# Substitutions in a minibinder against a DUF1579 protein

The starting design was an 80-residue minibinder that lay against the strands and loops of its target, a DUF1579 domain-containing protein from a Pseudomonadota bacterium. All structures and effects on binding were computed, not measured.

Target: MRYLPTVLFGLTLSFAAHADATGTWKGYGEWAFQGSGVPCEMTMRYDESEAELKRLGGFFECGIVALHSDPLTWAKKDGALFLGDDASGTISENGFASREDYGDGVHIETKFNREGPVADYEERWINEKNVEIYKISGRLKLEGLRERP

Starting design: VPTFPKNDPNHPFPEIRDPTPENEAFLREVLESPDPRITLRQFLRVIGVPVGDRPLAESVVFDVGIDDDGKFVVRPGRAQ

Predicted complex (target, then binder):
């Protein structure tokens, strides 16, 4: 009886090395307003380290409308995200959930749920009366991963 | 006329590209008004999202402005 398990074990270890949000993520989704929406082409860019989660930017093309996401940096500490001293989210190898204030009582809640090179993205804009203004959601793929020929 | 520069910390959100002549006239009229804001229903009409008579939250409003390139932009406004 002969076994050759070594190659499978090595592939398993390589798979675990892709456990953060770093990169350019592209895909398709929807910009929704209380059940009605517009399809979007979506791009998000992140740079994640041990100490920080950086949103480098975002761009969504939703029909005749273009949407931009500004750069923002969160500090990481023990699975929590911080803007300065304010706890503003959670982060793990499976992605992150964050909150940021826009102003005028409006805040933004973001979820990025990653499974390898694929992520589910959700961004909710919520007014001071706790009413969802709109939601952007979609499925993104990490750019630069080449399909094998 | 409100101006939303692209380098504003509150970066202009929806940039409306190629509005119909009817929607351009509507947005121009709003921009020249004393209170350049639109309702969610008006915004959805501008971007071509049909909602019919379905109820929409009245607290959702948008400020209308012009960006550095002269494009119509909107951003979430303060609830009424």
């Amino acid at each position: 009886m002969r076994y050759l398990p070594t190659v499978l074990f090595g592939l398993t270890l390589s798979f675990a090395a892709h456990a953060d949000a770093t990169g350019t993520w592209k895909g398709y989704g929807e910009w929704a307003f209380q059940g009605s929406g517009v399809p979007c082409e979506m791009t998000m860019r992140y740079d994640e380290s041990e100490a920080e989660l950086k949103r480098l930017g975002g761009f969504f093309e939703c029909g005749i409308v273009a949407l931009h996401s500004d750069p923002l940096t969160w500090a990481k500490k023990d699975g929590a995200l911080f803007l300065g001293d304010d706890a503003s989210g959670t982060i793990s190898e499976n992605g992150f959930a964050s909150r940021e204030d826009y102003g005028d009582g409006v805040h933004i809640e973001t979820k990025f749920n990653r499974e390898g090179p694929v992520a589910d993205y959700e961004e909710r804009w919520i007014n001071e009366k706790n009413v969802e203004i709109y939601k952007i959601s979609g499925r993104l793929k990490l750019e630069g991963l080449r399909e094998r020929p | 006329v409100p101006t939303f520069p692209k380098n504003d910390p509150n970066h202009p959100f929806p940039e409306i590209r190629d509005p119909t002549p009817e929607n351009e006239a509507f947005l121009r009229e709003v921009l020249e008004s004393p209170d350049p804001r639109i309702t969610l229903r008006q915004f959805l009409r501008v971007i071509g999202v049909p909602v019919g008579d379905r109820p929409l939250a009245e607290s959702v409003v948008f400020d209308v402005g012009i960006d550095d390139d002269g494009k119509f932009v909107v951003r979430p406004g303060r609830a009424q």

The binder's first strand paired with the target's backbone at Ala66, and its second helix covered the target's Trp31 and Phe33. A long binder loop ran past the target's Gln34 and Ser36, while the binder's Val60, Phe62 and Pro76 gathered around the target's Ile133.

## Mutant 1

The binder's first strand received lysine in place of Pro14 and threonine in place of Ile16. The proline had packed against the target's Trp31, Val65 and Leu67, and the isoleucine against its Ile64. Predicted affinity decreased, and the starting design was kept. The binder shifted, with Lys14 finding no stable partner and Thr16 meeting the target's Gly63. Both polar side chains probably suited this hydrophobic surface poorly.

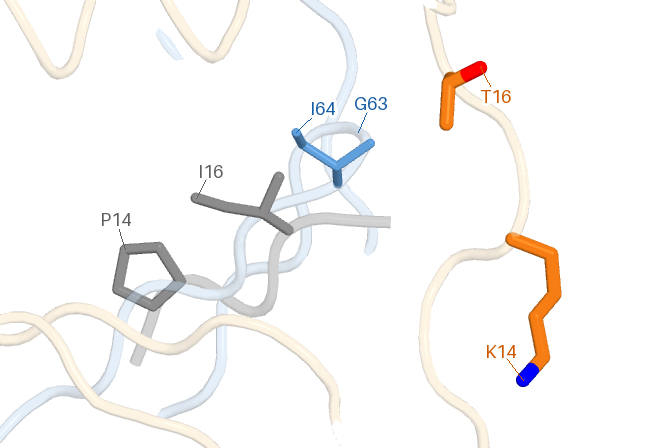
Lys14 and Thr16 near the target's Gly63 and Ile64, with the old binder overlaid on the new pose (old side chains gray, new ones orange, target residues blue). Each close-up shows one of several predicted models, with close polar atoms joined by dashes; some don't hold up in repeat predictions, and the text doesn't count them.

## Mutant 2

The long loop took asparagine in place of Val49, which lay against the target's Ser36, and valine in place of Ala57, whose backbone bonded to the target's Gln34. Predicted affinity was essentially unchanged, and neither was adopted. Asn49 hydrogen-bonded to the target's Ser36 and Gly37, but the binder's Arg54 and Ser59 each lost a bond, so gains and losses may have cancelled.

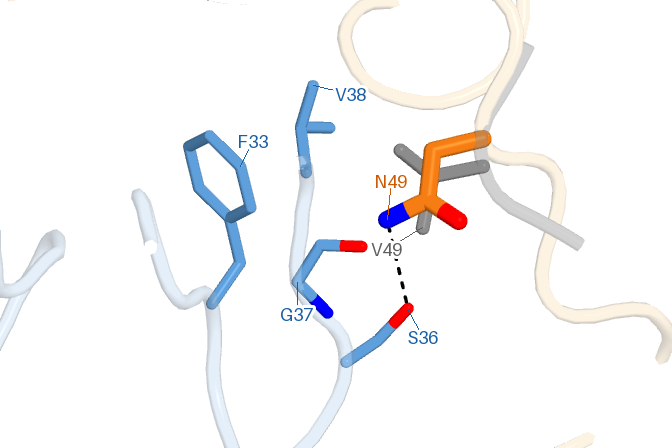
Asparagine in place of Val49, beside the target's Ser36, Gly37 and Val38.

## Mutant 3

This mutant carried arginine in place of Ile16, which rested on the target's Ile64, and isoleucine in place of Ala79, a tail residue touching the target's Glu128 and Lys129. Predicted affinity fell, and both were discarded. In an altered pose, Arg16 formed a salt bridge with the target's Glu61 and Ile79 reached its Asp104. These contacts apparently did not compensate for those lost.

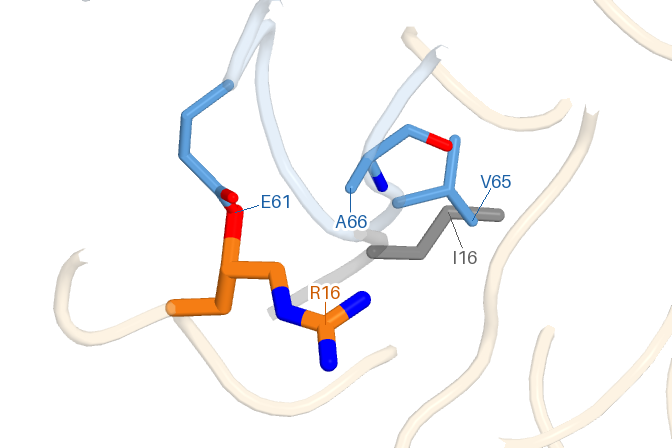
Arginine in place of Ile16 near the target's Glu61, Val65 and Ala66, with the old binder overlaid on the new pose.

## Mutant 4

Leucine was introduced in place of Val51, which grazed the target's Ser36, and valine in place of Ala79, beside the target's Glu128 and Lys129. Predicted affinity held level, and the starting design remained. Neither new residue made a lasting contact, suggesting that these loop positions contributed little here.

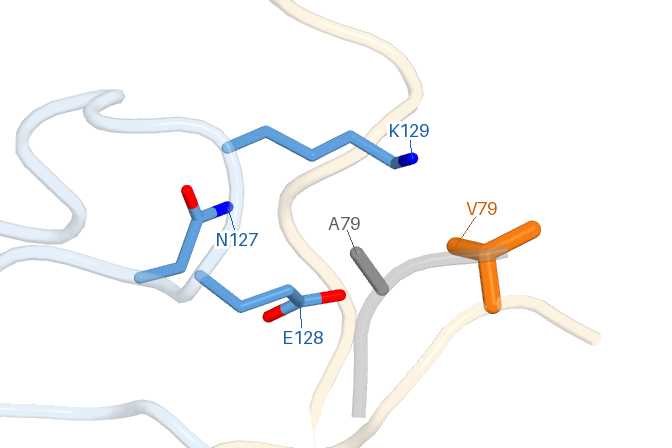
Valine in place of Ala79, with the target's Asn127, Glu128 and Lys129.

## Mutant 5

The first strand received valine in place of Phe13, whose ring packed against the target's Tyr102 and Trp125. Predicted affinity increased, making this the best design so far. Val13 only brushed the target's Ala66 and His68, while the binder's Pro76 gained contact with the target's Tyr134. A smaller, strand-favoring residue may have let the binder settle more closely.

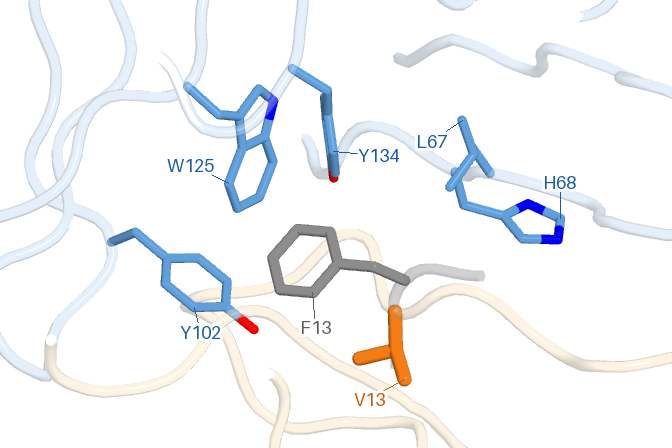
Valine in place of Phe13, among the target's Leu67, His68, Tyr102, Trp125 and Tyr134.

## Mutant 6

The long loop took aspartate in place of Ser59, which hydrogen-bonded to the target's Asn127. Predicted affinity decreased, so serine stayed. Asp59 touched the target's Lys129 but bonded to Asn127 only through its backbone, and the binder's Pro76 left the target's Tyr134. The small hydroxyl side chain probably fitted this site better.

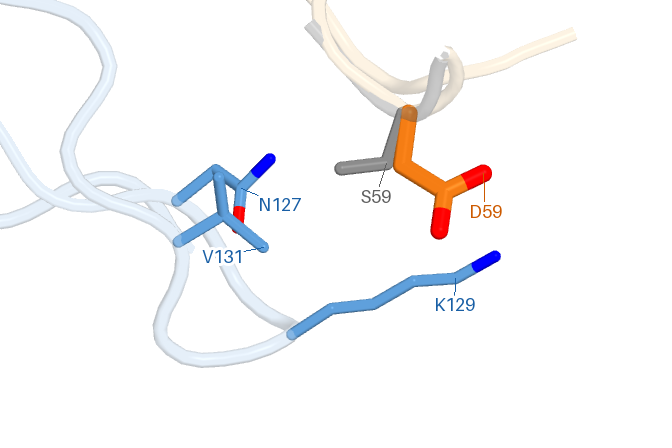
Aspartate in place of Ser59, near the target's Asn127, Lys129 and Val131.

## Mutant 7

Leucine in place of Pro55, a loop residue with no regular target contact, accompanied valine in place of Ala79, now against the target's Asn127 and Lys129. A large decrease in predicted affinity ruled out the pair. Leu55 found no partner, Val79 kept only Lys129, and the binder's Pro76 again left the target's Tyr134. Since mutant 4 tolerated Val79, loss of the loop-stiffening proline was a plausible, untested cause.

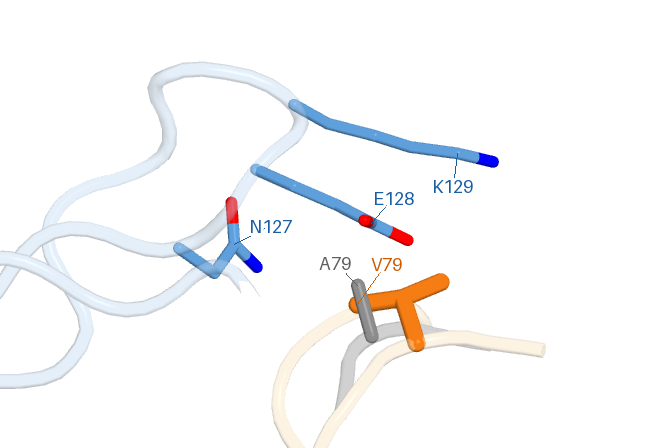
Valine in place of Ala79, beside the target's Asn127, Glu128 and Lys129.

## Mutant 8

The substitution was glutamine in place of Arg54, a loop residue that hydrogen-bonded to the target's Ser36 and Gln34 backbone. Predicted affinity went down, and arginine was retained. Gln54 held only Ser36, and the contact between the binder's Pro76 and the target's Tyr134 disappeared. Glutamine was probably too short to bridge both sites.

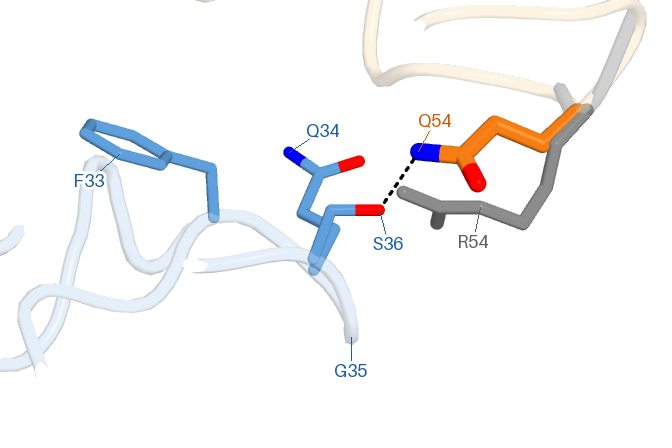
Glutamine in place of Arg54, alongside the target's Phe33 to Ser36.

## Mutant 9

The same loop received lysine in place of Leu56, which skimmed the target's Gln34, and serine in place of Ala57, whose backbone bonded to that residue. Predicted affinity rose, and both entered the best design so far. Lys56 took over the bonds to the target's Ser36 and Gln34 backbone from the binder's Arg54, which now lay on the target's Gly35. Ser57 added a side-chain bond to Gln34. Hydrogen-bond donors seemed to suit this polar stretch, although the two contributions were not separated.

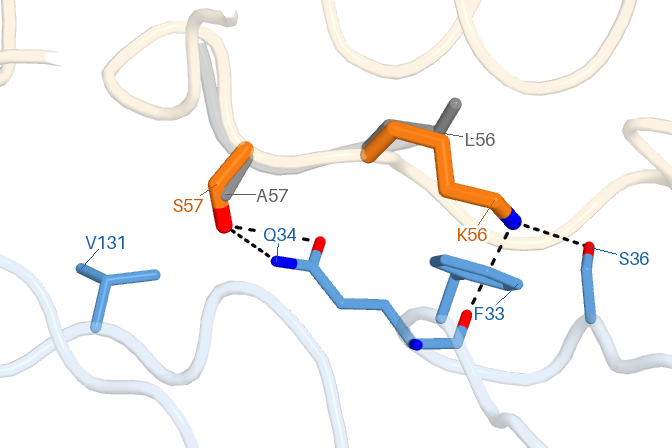
Lys56 and Ser57 with the target's Phe33, Gln34, Ser36 and Val131.

## Mutant 10

Isoleucine in place of Pro14, which sat on the target's Trp31 and Leu67, was combined with aspartate in place of Ser59, the partner of the target's Asn127. Predicted affinity dropped sharply, and the pair was set aside. Ile14 additionally reached the target's Val65 and Tyr134, and Asp59 formed a salt bridge with its Lys129. However, the binder's Ser57, Pro76 and Arg78 all lost interactions. Asp59, already unfavorable alone, was the likelier cause.

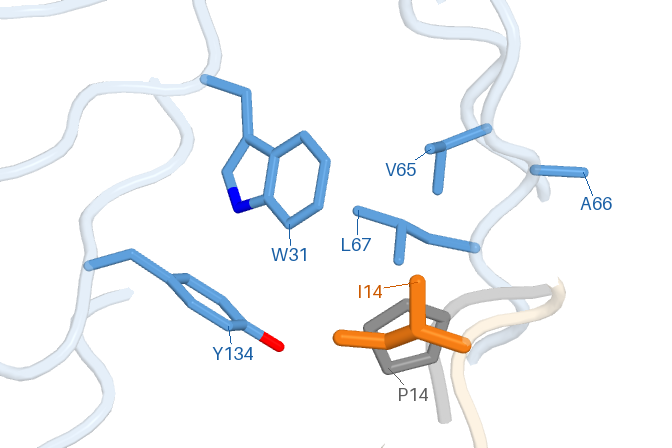
Isoleucine in place of Pro14, with the target's Trp31, Val65, Leu67 and Tyr134.

## Mutant 11

This mutant had aspartate in place of Glu15, whose backbone paired with the target's Ala66, and isoleucine in place of Val49, which lay along the target's Ser36 to Val38. Predicted affinity decreased greatly, and neither was kept. The binder could not be placed reliably, leaving no contacts to explain the cost of such conservative substitutions.

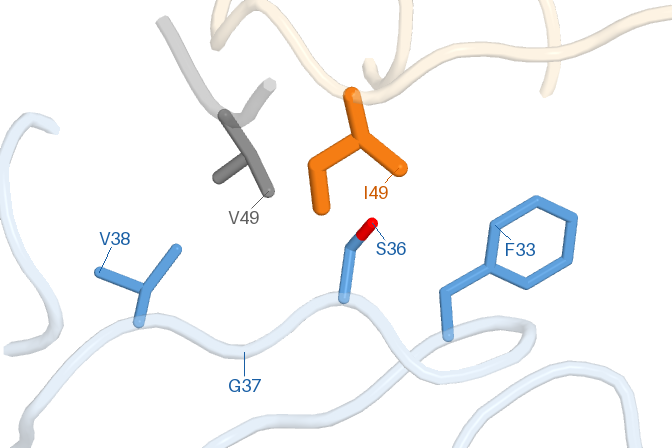
Isoleucine in place of Val49, with the target's Phe33, Ser36, Gly37 and Val38.

## Mutant 12

The binder received isoleucine in place of Val13, by then against the target's Tyr102, and lysine in place of Val60, a loop residue on the target's Ile133. Predicted affinity fell steeply, so both valines stayed. No dependable binding position emerged. A charge against Ile133 may have been costly, though added bulk at position 13 could also have mattered.

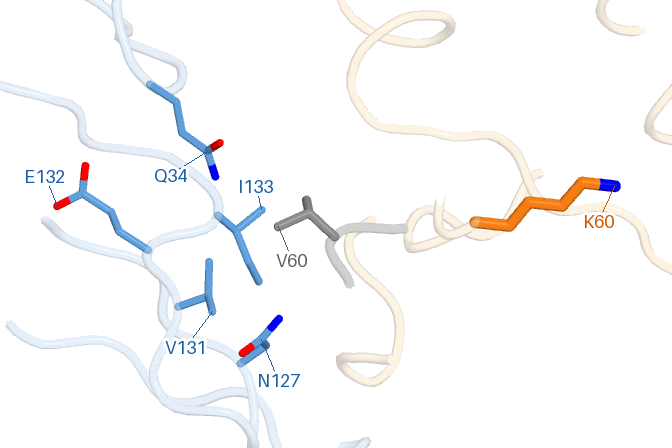
Lysine in place of Val60, overlaid on the earlier design's pose near the target's Asn127, Val131 and Ile133.

## Mutant 13

Arginine in place of Asn10, a loop residue just reaching the target's Tyr102, was paired with isoleucine in place of Pro14, on the target's Trp31 and Leu67. Predicted affinity increased, and this became the best design so far. Arg10 lay along the target's Tyr102 to Asp104, bonding to the Tyr102 backbone and forming a salt bridge with Asp104. Ile14 kept the proline's partners, and the binder's Arg75 and Pro76 gained packing. The new charge pair offered a likely explanation, although neither substitution was tested alone.

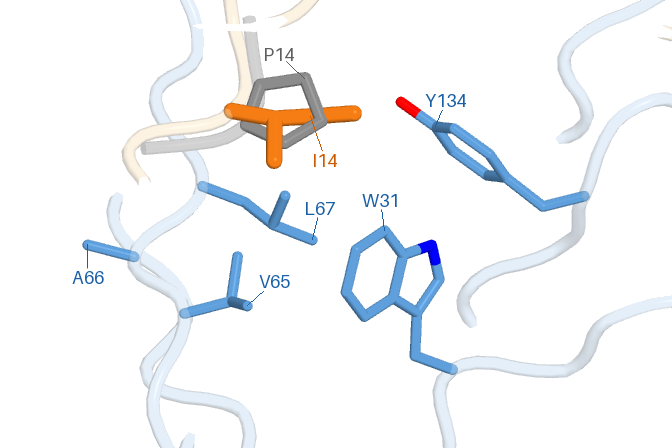
Isoleucine in place of Pro14, near the target's Trp31, Val65, Leu67 and Tyr134.

## Mutant 14

The substitutions were glutamate in place of Arg17, a loop residue salt-bridged to the target's Glu61, and arginine in place of Phe43, a helix residue covering the target's Trp31 and Phe33. Predicted affinity decreased sharply, and both were rejected. The modelled placement was unreliable. Repulsion from Glu61 or a charge on the aromatic patch could each have been responsible.

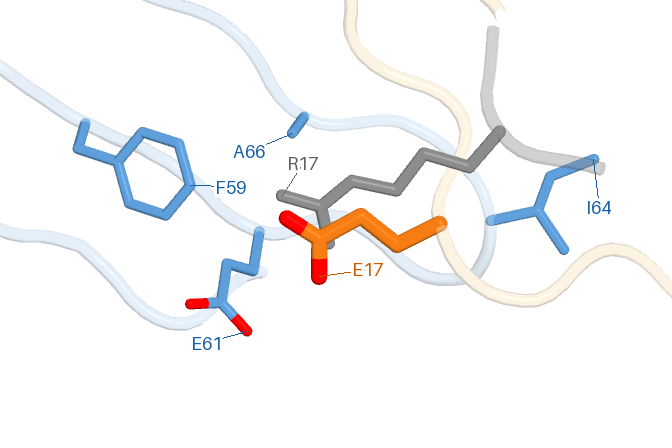
Glutamate in place of Arg17, with the target's Phe59, Glu61, Ile64 and Ala66.

## Mutant 15

Aspartate in place of Glu15, opposite the target's Ala66, came with isoleucine in place of Val60, on the target's Ile133. Predicted affinity hardly moved, and the best design so far was retained. Asp15 preserved the strand pairing and bonded to the target's His68, while Ile60 also reached its Val131. The binder's Leu40 and Ser57 lost interactions with the target's Gln34, perhaps offsetting these gains. Tolerance of Asp15 here cast suspicion on Ile49 in mutant 11.

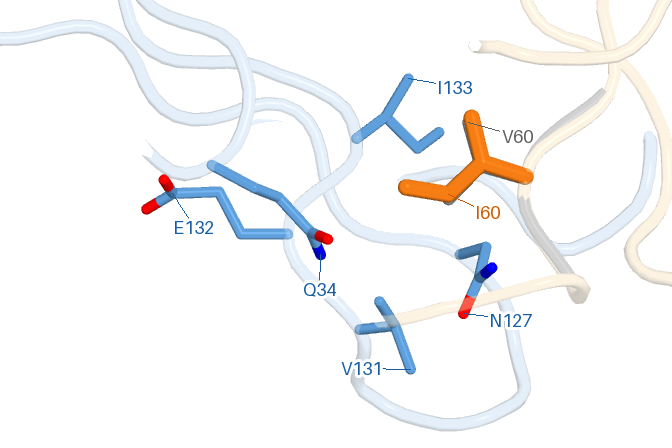
Isoleucine in place of Val60, near the target's Asn127, Val131 and Ile133.

## Mutant 16

This mutant carried tyrosine in place of Arg17, the partner of the target's Glu61, and histidine in place of Ser59, bonded to the target's Asn127. Predicted affinity fell substantially, and neither was carried forward. Tyr17 packed against the target's Ile64 and Ala66, but the salt bridge was gone. His59 bonded to Asn127 only through its backbone, and the binder's tail lost contacts. Larger rings apparently did not make up for the original polar interactions.

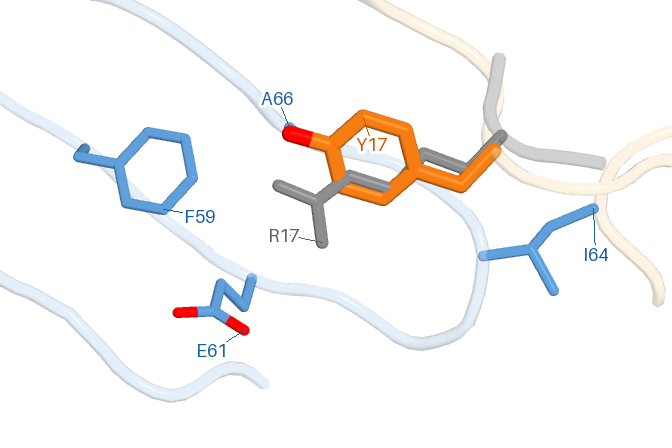
Tyrosine in place of Arg17, beside the target's Phe59, Glu61, Ile64 and Ala66.

## Mutant 17

Aspartate in place of Glu15, paired with the target's Ala66, was joined by tyrosine in place of Arg78, a tail residue salt-bridged to the target's Asp104 and Glu128. Predicted affinity showed a large decrease, and both were dropped. Asp15 behaved as in mutant 15, whereas Tyr78 merely packed against Asp104. The lost salt bridges were the probable cause.

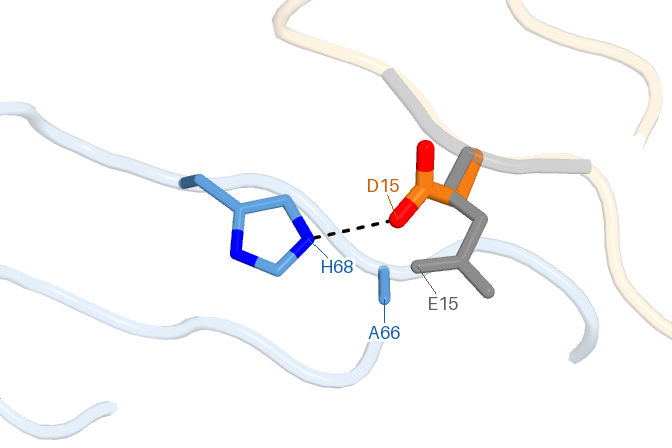
Aspartate in place of Glu15, with the target's Ala66 and His68.

## Mutant 18

The binder took glutamate in place of Arg10, which engaged the target's Tyr102, Gly103 and Asp104. Predicted affinity decreased greatly, so arginine remained. Glu10 made only glancing contact with Tyr102, probably because it could neither donate the hydrogen bond nor pair with the like-charged Asp104.

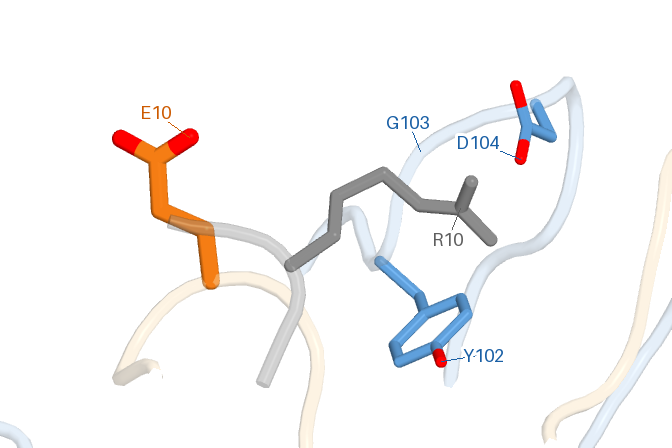
Glutamate in place of Arg10, near the target's Tyr102, Gly103 and Asp104.

## The final design and the target's preferences

Mutant 13 was the best overall, with a confidently modelled interface and a large increase in predicted affinity over the start. It carried Arg10, Val13, Ile14, Lys56 and Ser57.

Final design: VPTFPKNDPRHPVIEIRDPTPENEAFLREVLESPDPRITLRQFLRVIGVPVGDRPKSESVVFDVGIDDDGKFVVRPGRAQ

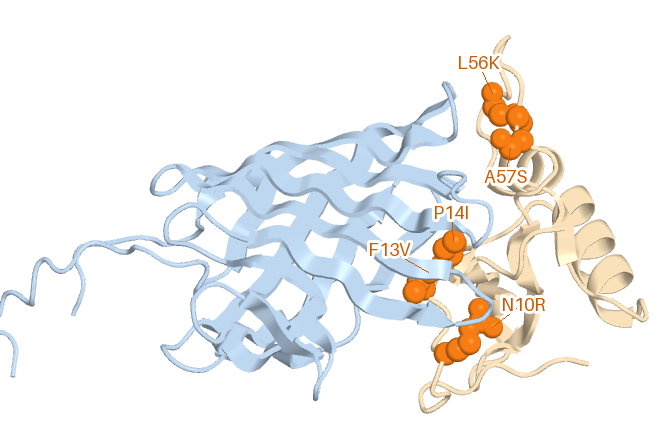
The final complex, with the target pale blue, the binder pale orange and the substituted side chains as orange spheres.

The predictions favored a binder with a hydrophobic center and charge-matched edges. Its first strand paired with the target's backbone from Ile64 to His68, preferring valine to phenylalanine at position 13 and accepting proline or isoleucine at 14. Nonpolar binder residues at 40, 43, 44 and 47 covered the target's Phe33 and its neighbors, and those at 60, 62 and 76 covered its Ile133, although most were never varied.

At the edges, the predictions favored arginine at binder positions 10, 17 and 78, facing the target's Asp104, Glu61 and Glu128, with only position 10 tested alone. They also favored hydrogen-bond donors in the binder's 54 to 57 stretch, facing the target's Gln34 and Ser36, and serine at 59 for the target's Asn127.

The changes to avoid, by these predictions, were acidic residues facing the target's acidic groups, charges on its hydrophobic patches, aspartate or histidine at binder position 59, and possibly replacement of the binder's Val49 by isoleucine or Pro55 by leucine.